Side-chain replacements in an antibody Fv against bacterial phosphoribosylpyrophosphate synthetase

Target sequence: MYKDMADAVESMKEKGFTHTYKISENAITCQELEREFDIENLSIVDSYSHDSGTDPGSESTVYSIESKDGVKGTLVLGFGMYSDPNKAKLIDRLLKKG

Starting Fv: VH: QVQLQESGPGLVKPSETLSLTCTVSGFPVKYGPWHWVRQAPGKGLEWLGVIMPPDLTIYNTPFTSRLTISVDTSKNQFSLKLSSVTAADTAVYYCARMEEGSLEHWGQGTLVTVSS VL: EIVLTQSPDFQSVTPKEKVTITCRASQSVKSYLHWYQQKPDQSPKLLIKHATTLHSGIPSRFSGSGSGTDFTLTINSLEAEDAATYYCQQTSDKHLTFGQGTKLEIK

Here is the predicted structure of the unmutated complex.
Amino acid sequence: MYKDMADAVESMKEKGFTHTYKISENAITCQELEREFDIENLSIVDSYSHDSGTDPGSESTVYSIESKDGVKGTLVLGFGMYSDPNKAKLIDRLLKKG
Amino acid sequence: QVQLQESGPGLVKPSETLSLTCTVSGFPVKYGPWHWVRQAPGKGLEWLGVIMPPDLTIYNTPFTSRLTISVDTSKNQFSLKLSSVTAADTAVYYCARMEEGSLEHWGQGTLVTVSS
Amino acid sequence: EIVLTQSPDFQSVTPKEKVTITCRASQSVKSYLHWYQQKPDQSPKLLIKHATTLHSGIPSRFSGSGSGTDFTLTINSLEAEDAATYYCQQTSDKHLTFGQGTKLEIK
């Protein structure tokens, strides 16, 4: 269990989750590799939710993600991504796998 | 198919805590978002809050001091506690799941009456 | 808080006629506006998501239009089972809000 977001991110980095996954309208991509990933090739390893309480729009969950070919990274999801119809579809597919 | 079912006491005394549980089937409660919505008799729908598990919550402003939403992954349930209730908290309470950006899945609702 | 104001509050309608219900937001919600139908003693049911997208299983006589602050739900050729209360709802802000509701009754 993580104490806060900084602890979660640091712990994930120590376990090798150093890449940055992003969710776009139609795909999940790795920022550093400039590469799109199929949802079927991604697995959630762990998660942490952060609620700042005082910073509107900062509420988020970080997931540690590993691809079948070993690309380990983090994906940060805020509430707005759950409201977006295309991103929400990708998120639901990813979550239904696990 | 995601299915939701509310449960809890139908009668709560003023000043006490209203406590409800939503049982989820067909999807892991570990992953959200999970919402609570209520409707006072003869009135409209009022959004109470959401949890994105494990513990990311957003509460509607009037309820921030009284409302707690939580998840029990072992029972695949999420719950609502509303403290210090009054007659104004008498309502049908619904649980719901947000899917593709809207509240696509709803429980059947449970009436909670706050009365002496 | 984003306030959603529906018009009318109540309407008595004749079967097979066209019905329009409006929803006005106090600030832009872009297309993050959804419509629900609620029949007596039932839970709400999603009709239209993201202003214009018909939800699976909903009859094609229902349609939605608008963006920003002004939205319309249209029922073309009203049927008796459409007697219900209709709510708009926004997800543009993390504090979700519903409109006050529009009740439709059959003449």

The site on the target, phosphoribosylpyrophosphate synthetase, spans helices, strands and loops. The helices offer the rings of Phe79 and Tyr82, the nonpolar Pro85 and Leu95, and the charged Lys89, Asp92 and Lys96. The strands contribute Ser49, Thr61 and Tyr63, and the loops add Asp51, Glu59 and Asp84.

Binder residues are marked HC for heavy chain or LC for light chain, and unmarked residues belong to the target. Numbering runs sequentially along each chain. All structures and outcomes here are computed, and none is confirmed by experiment. Each candidate is built on the running best, initially the starting Fv, and compared with it.

Q: Is HC Pro54Ala + LC Lys30Gly predicted to lose or gain affinity relative to the starting Fv?

A: It gains predicted affinity and becomes the running best. In CDR-H2, HC Pro54 rests against Ser49, whereas alanine makes a backbone hydrogen bond to it. Proline has no backbone NH and restricts the loop, so alanine plausibly suits this polar strand better. HC Tyr31 also gains a hydrogen bond to the backbone of Leu95. LC position 30, in CDR-L1, has no lasting contact before or after, although this candidate alone cannot separate the two replacements.

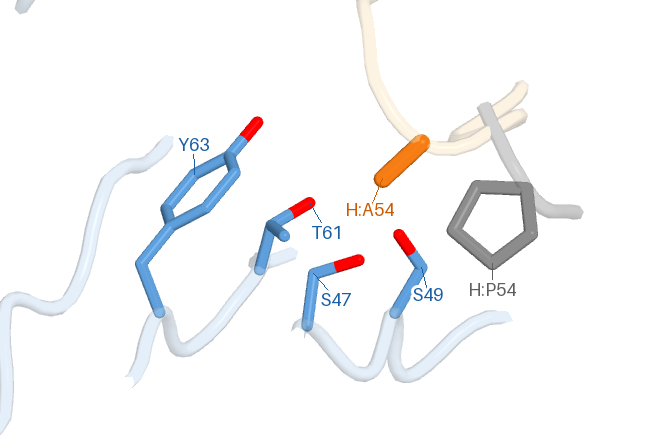
HC Pro54Ala beside Ser47, Ser49, Thr61 and Tyr63, with the old side chain gray, the new one orange and target residues blue. The close-ups each come from a single predicted structure, whose polar contacts are dashed; the text follows the consensus of the predictions, so the two can differ.

Q: Does HC Asp55Ser reduce modelled binding to the target?

A: No, modelled binding holds about level, and the running best is unchanged. Neither side chain at this CDR-H2 position keeps a steady hold on the target, which probably explains why removing the charge matters so little.

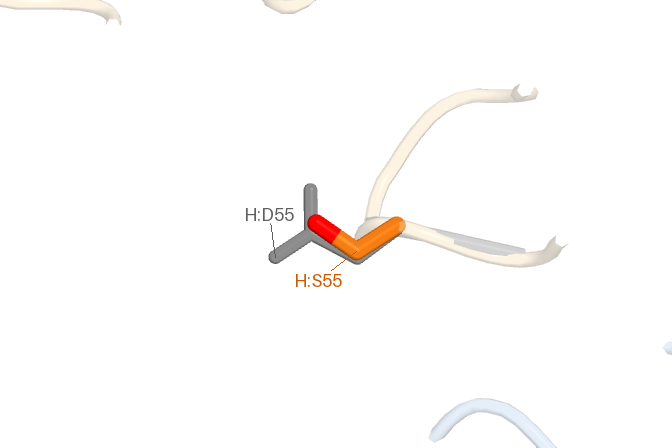
HC Asp55Ser, with no target residue near enough to be drawn.

Q: Is HC Glu100Val positive, negative or null for predicted affinity?

A: Strongly negative, most likely, so the glutamate stays. HC Glu100, in CDR-H3, lies against Pro85 and Lys89, and with valine the Fv can no longer be placed reliably on the target. A long acidic side chain seems to suit the neighbourhood of a lysine, while valine lacks both reach and charge.

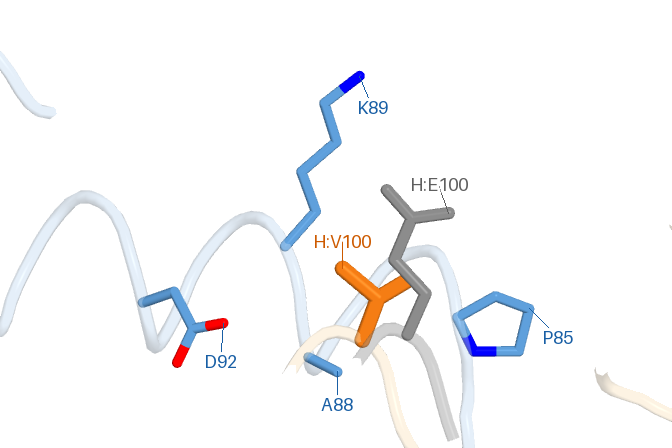
HC Glu100Val near Pro85, Ala88, Lys89 and Asp92.

Q: Is HC Pro53Leu expected to bind worse than the running best?

A: Yes, it is predicted to be far worse and is dropped. HC Pro53, in CDR-H2, nestles against Tyr82 and Leu95, but the leucine variant has no dependable binding arrangement. Leucine is also nonpolar, so the likely need is for proline's compact ring or the loop shape it imposes.

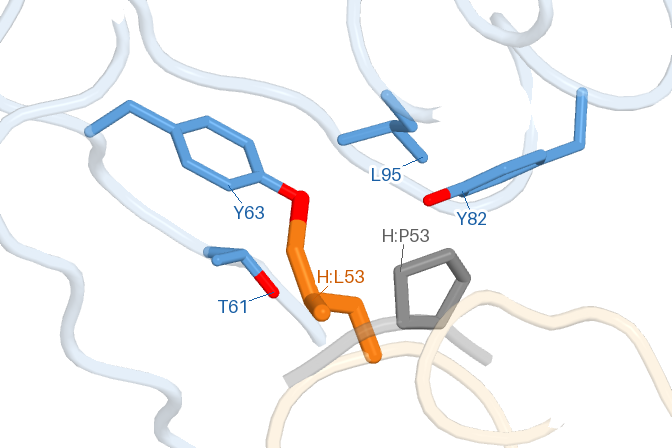
HC Pro53Leu among Thr61, Tyr63, Tyr82 and Leu95.

Q: Does HC Ala54Gly + LC Lys94Pro lose or gain computed affinity?

A: It loses computed affinity, and neither replacement is kept. Glycine gives up the backbone hydrogen bond to Ser49 and only grazes that residue and Thr61. In CDR-L3, LC Lys94 lies along Pro56, Glu59 and Phe79 and forms a salt bridge with Glu59, while proline retains only Phe79. LC Leu96 also leaves Phe79.

A new backbone hydrogen bond from HC Pro53 to Thr61 and a contact between LC His95 and Pro56 apparently do not compensate. Either the missing salt bridge or a more flexible CDR-H2 could be responsible.

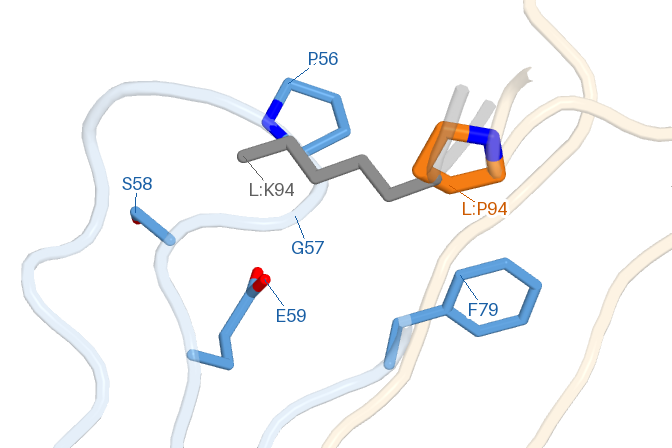
LC Lys94Pro near Pro56, Glu59 and Phe79.

Q: Does HC Gly32Ile + HC Pro33Val reduce predicted binding?

A: No, it increases predicted binding, and both CDR-H1 replacements enter the running best. HC position 32 only brushes Asp92 either way, and valine sits against Tyr82 as proline does. Elsewhere, LC Tyr32 gains a hydrogen bond to Asp84. However, HC Tyr31 loses its hydrogen bond to Leu95, HC Arg97 its salt bridge with Asp92, and HC Met98 its contact with Tyr82. These changes do not readily explain the gain, and neither replacement can be credited alone.

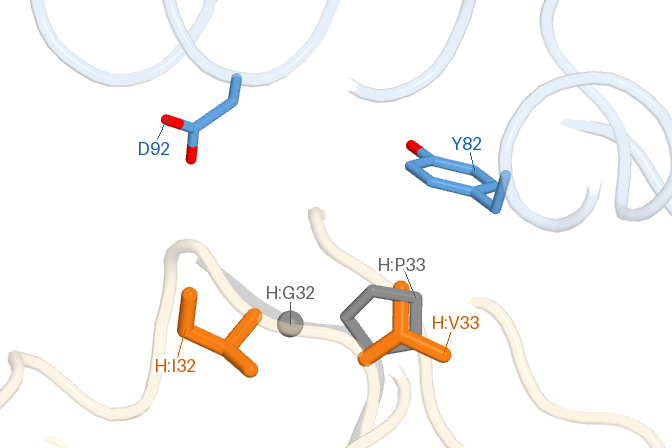
HC Gly32Ile + HC Pro33Val beside Tyr82 and Asp92.

Q: How does HC Met52Phe rate for predicted affinity: positive, negative or null?

A: Negative by a wide margin, most likely, and methionine is retained. HC Met52, in CDR-H2, touches both Phe79 and Tyr82. Phenylalanine meets Glu59 and Phe79 instead, and the Fv shifts on the target. HC Pro53 loses Tyr82 and Leu95, HC Tyr31 leaves Leu95 for Ile44 and a backbone hydrogen bond to Tyr63, and HC Phe27 picks up Leu95. Flexible methionine probably fits beside the two target rings in a way that a rigid ring cannot.

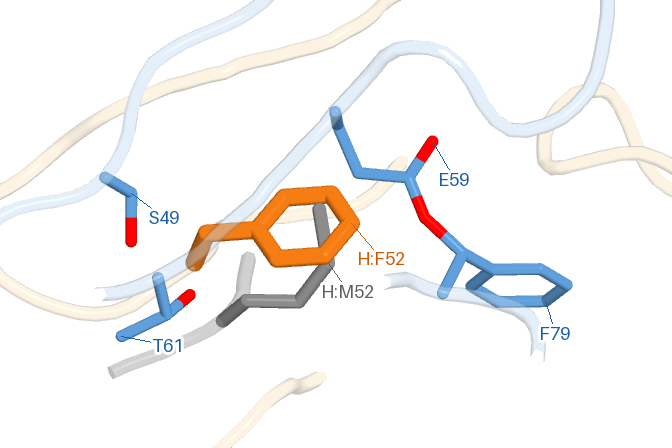
HC Met52Phe in superimposed models, with Ser49, Glu59, Thr61 and Phe79.

Q: Is HC Tyr31His a worse predicted binder than the running best?

A: No, it is predicted to be better and becomes the running best. Histidine keeps this CDR-H1 position against Leu95, and HC Leu56 gains contact with Asp51. The smaller ring may let the Fv settle more favorably, but the local contact is the same and gives no clear explanation.

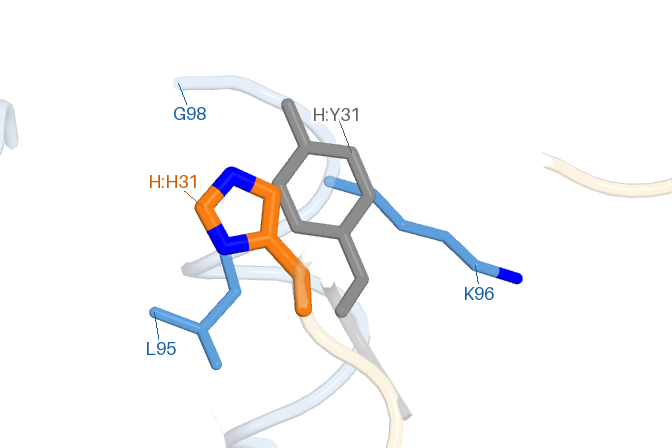
HC Tyr31His near Leu95, Lys96 and Gly98.

Q: Would HC Val33Glu + LC Thr91Asn be expected to lose or gain affinity?

A: A large loss is expected, and the candidate is set aside. In the running best, HC Val33 leans on Tyr82, while LC Thr91, in CDR-L3, only skims Phe79 and Ser83. The variant yields no trustworthy complex. Burying a carboxylate against an aromatic ring is a plausible cost, though the asparagine may also contribute.

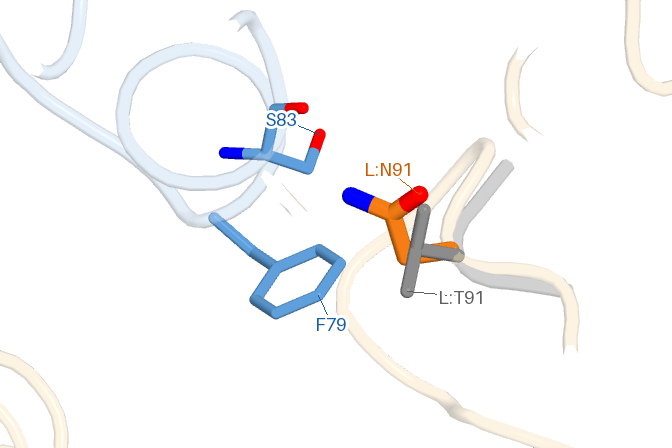
LC Thr91Asn overlaid on the earlier design, beside Phe79 and Ser83.

Q: Does HC Pro53Met + LC His50Met reduce computed binding?

A: Yes, computed binding falls sharply, and the running best stands. The replacements remove the proline that meets Tyr82 and Leu95 and the CDR-L2 histidine that meets Pro85, and the placement of the Fv becomes uncertain. This agrees with HC Pro53Leu in suggesting that a longer nonpolar chain cannot stand in for that proline. The separate effect of LC His50Met is unknown.

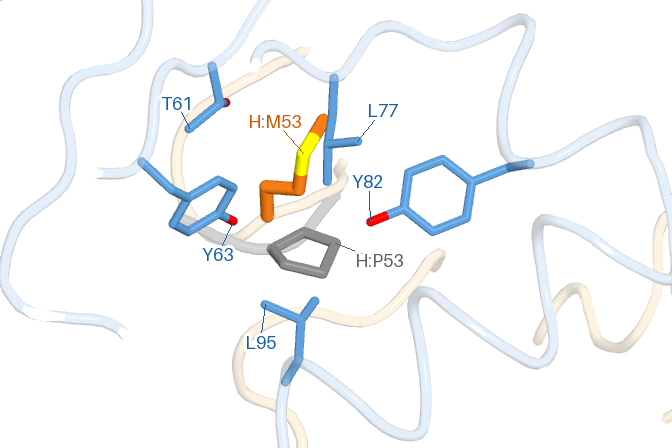
HC Pro53Met among Thr61, Tyr63, Leu77, Tyr82 and Leu95.

Q: Should HC Val33Leu be rated positive, negative or null for modelled affinity?

A: Negative, most likely, so valine stays. Leucine keeps valine's contact with Tyr82 and also reaches Phe79. HC Ile58 gains contact with Phe79 too, and HC Gly101 forms a hydrogen bond with Tyr82, backbone to backbone. These additions do not account for the decline. The larger side chain may crowd the site, and the lesson is that more contacts need not mean a better design.

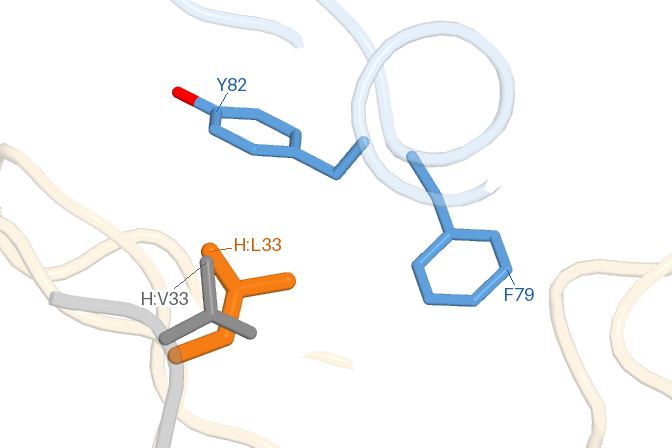
HC Val33Leu beside Phe79 and Tyr82.

Q: Is HC Ala54Pro predicted to bind worse than the running best?

A: Yes, its predicted binding is worse, and alanine is kept. Restoring proline exchanges the backbone hydrogen bond to Ser49 for contact with Thr61. The decline comes even though the HC Pro53 backbone bonds to Tyr63, HC Asp55 bonds to Ser49, and HC Arg97 is no longer near the like-charged Lys96. This single replacement isolates the preference for alanine over proline and supports the idea that alanine helps in the first candidate.

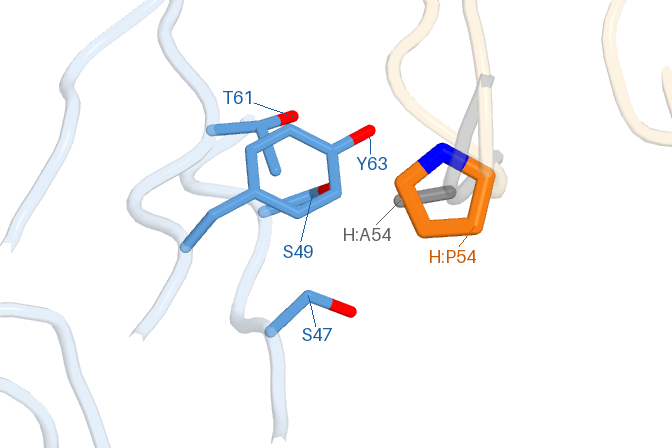
HC Ala54Pro near Ser47, Ser49, Thr61 and Tyr63.

Q: Does HC Met52Phe + HC Glu100Asp bring a predicted loss or gain of affinity?

A: It brings a large predicted loss and is discarded. The original residues cover Phe79 and Tyr82 on one side and Pro85 and Lys89 on the other, and no convincing complex emerges without them. Aspartate keeps the charge with less reach. However, HC Met52Phe is already very damaging alone, so this candidate cannot show whether aspartate is tolerated.

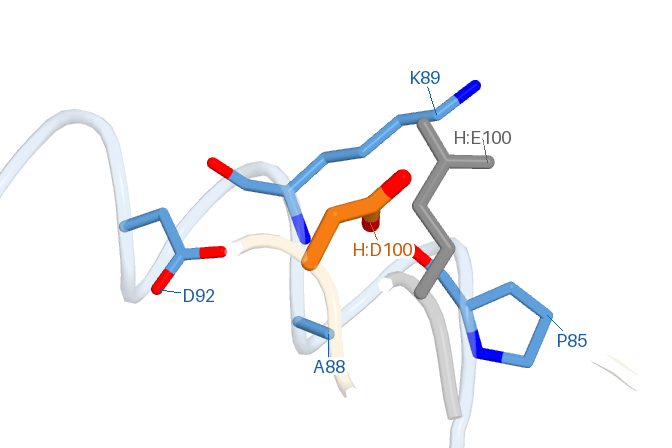
HC Glu100Asp near Pro85, Ala88, Lys89 and Asp92.

Q: Does HC Ile58His + LC Tyr32Asn weaken modelled binding?

A: Yes, it greatly weakens modelled binding and is not carried forward. HC Ile58, in CDR-H2, rests on Glu59, while LC Tyr32, in CDR-L1, lies against Ser83 and hydrogen bonds to Asp84. The variant has no well-defined position on the target. Asparagine may be too short to do the tyrosine's work, or histidine may fit poorly in place of isoleucine, and the two effects cannot be separated.

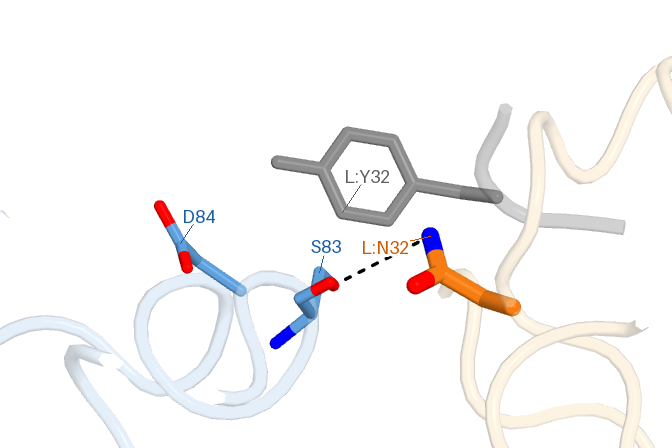
LC Tyr32Asn beside Ser83 and Asp84.

Q: Is HC Val33Leu + HC Ala54Ile positive, negative or null for predicted affinity?

A: Negative, most likely, and the running best remains. Leucine again touches Phe79 as well as Tyr82, with the same added contacts from HC Ile58 and HC Gly101. Isoleucine preserves the backbone hydrogen bond to Ser49, while neighboring HC Pro53 gains one to Thr61 and loses Tyr82. Since HC Val33Leu is unfavorable alone, the decline cannot be assigned to isoleucine.

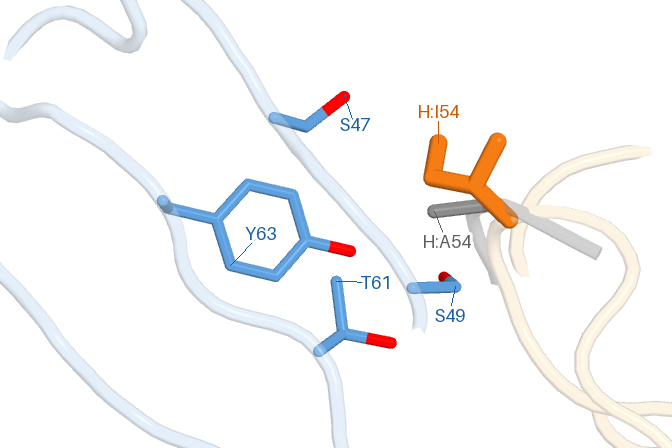
HC Ala54Ile near Ser47, Ser49, Thr61 and Tyr63.

The overall best design carries HC Tyr31His + HC Gly32Ile + HC Pro33Val + HC Pro54Ala + LC Lys30Gly. It is predicted to bind far better than the starting Fv, and its interface is modelled with confidence.

Final Fv: VH: QVQLQESGPGLVKPSETLSLTCTVSGFPVKHIVWHWVRQAPGKGLEWLGVIMPADLTIYNTPFTSRLTISVDTSKNQFSLKLSSVTAADTAVYYCARMEEGSLEHWGQGTLVTVSS VL: EIVLTQSPDFQSVTPKEKVTITCRASQSVGSYLHWYQQKPDQSPKLLIKHATTLHSGIPSRFSGSGSGTDFTLTINSLEAEDAATYYCQQTSDKHLTFGQGTKLEIK

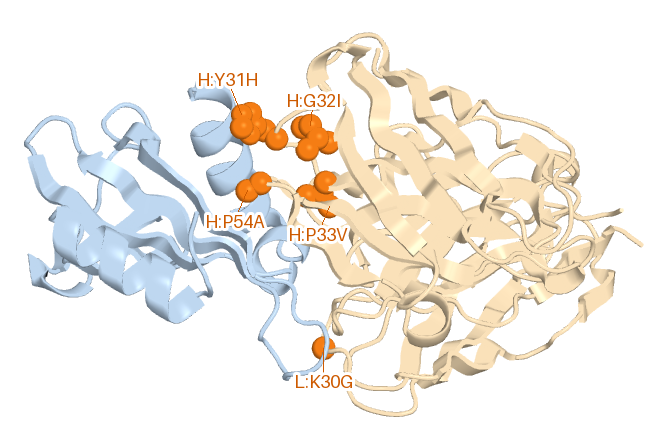
The whole final complex, with the target pale blue, the binder pale orange and side chains that differ from the start as orange spheres.

The predictions favor a closely fitted nonpolar surface around Phe79 and Tyr82. Flexible HC Met52 spans both rings, compact HC Val33 and HC Pro53 meet Tyr82, and HC Met98 and LC Leu96 meet Phe79. Nearby, histidine is preferred to tyrosine at HC position 31 against Leu95, and alanine to proline at HC position 54, where the backbone can bond to Ser49.

Around this center, the favored design keeps polar side chains with good reach: HC Glu100 against Pro85 and Lys89, LC Lys94 paired with Glu59, and LC Tyr32 bonded to Asp84. Support for the two LC residues comes only from paired replacements, as does the case against a charge at HC position 33. The predictions argue more directly against phenylalanine at HC position 52, leucine at HC positions 33 and 53, and valine at HC position 100. At this site they appear to reward fit more than added nonpolar bulk.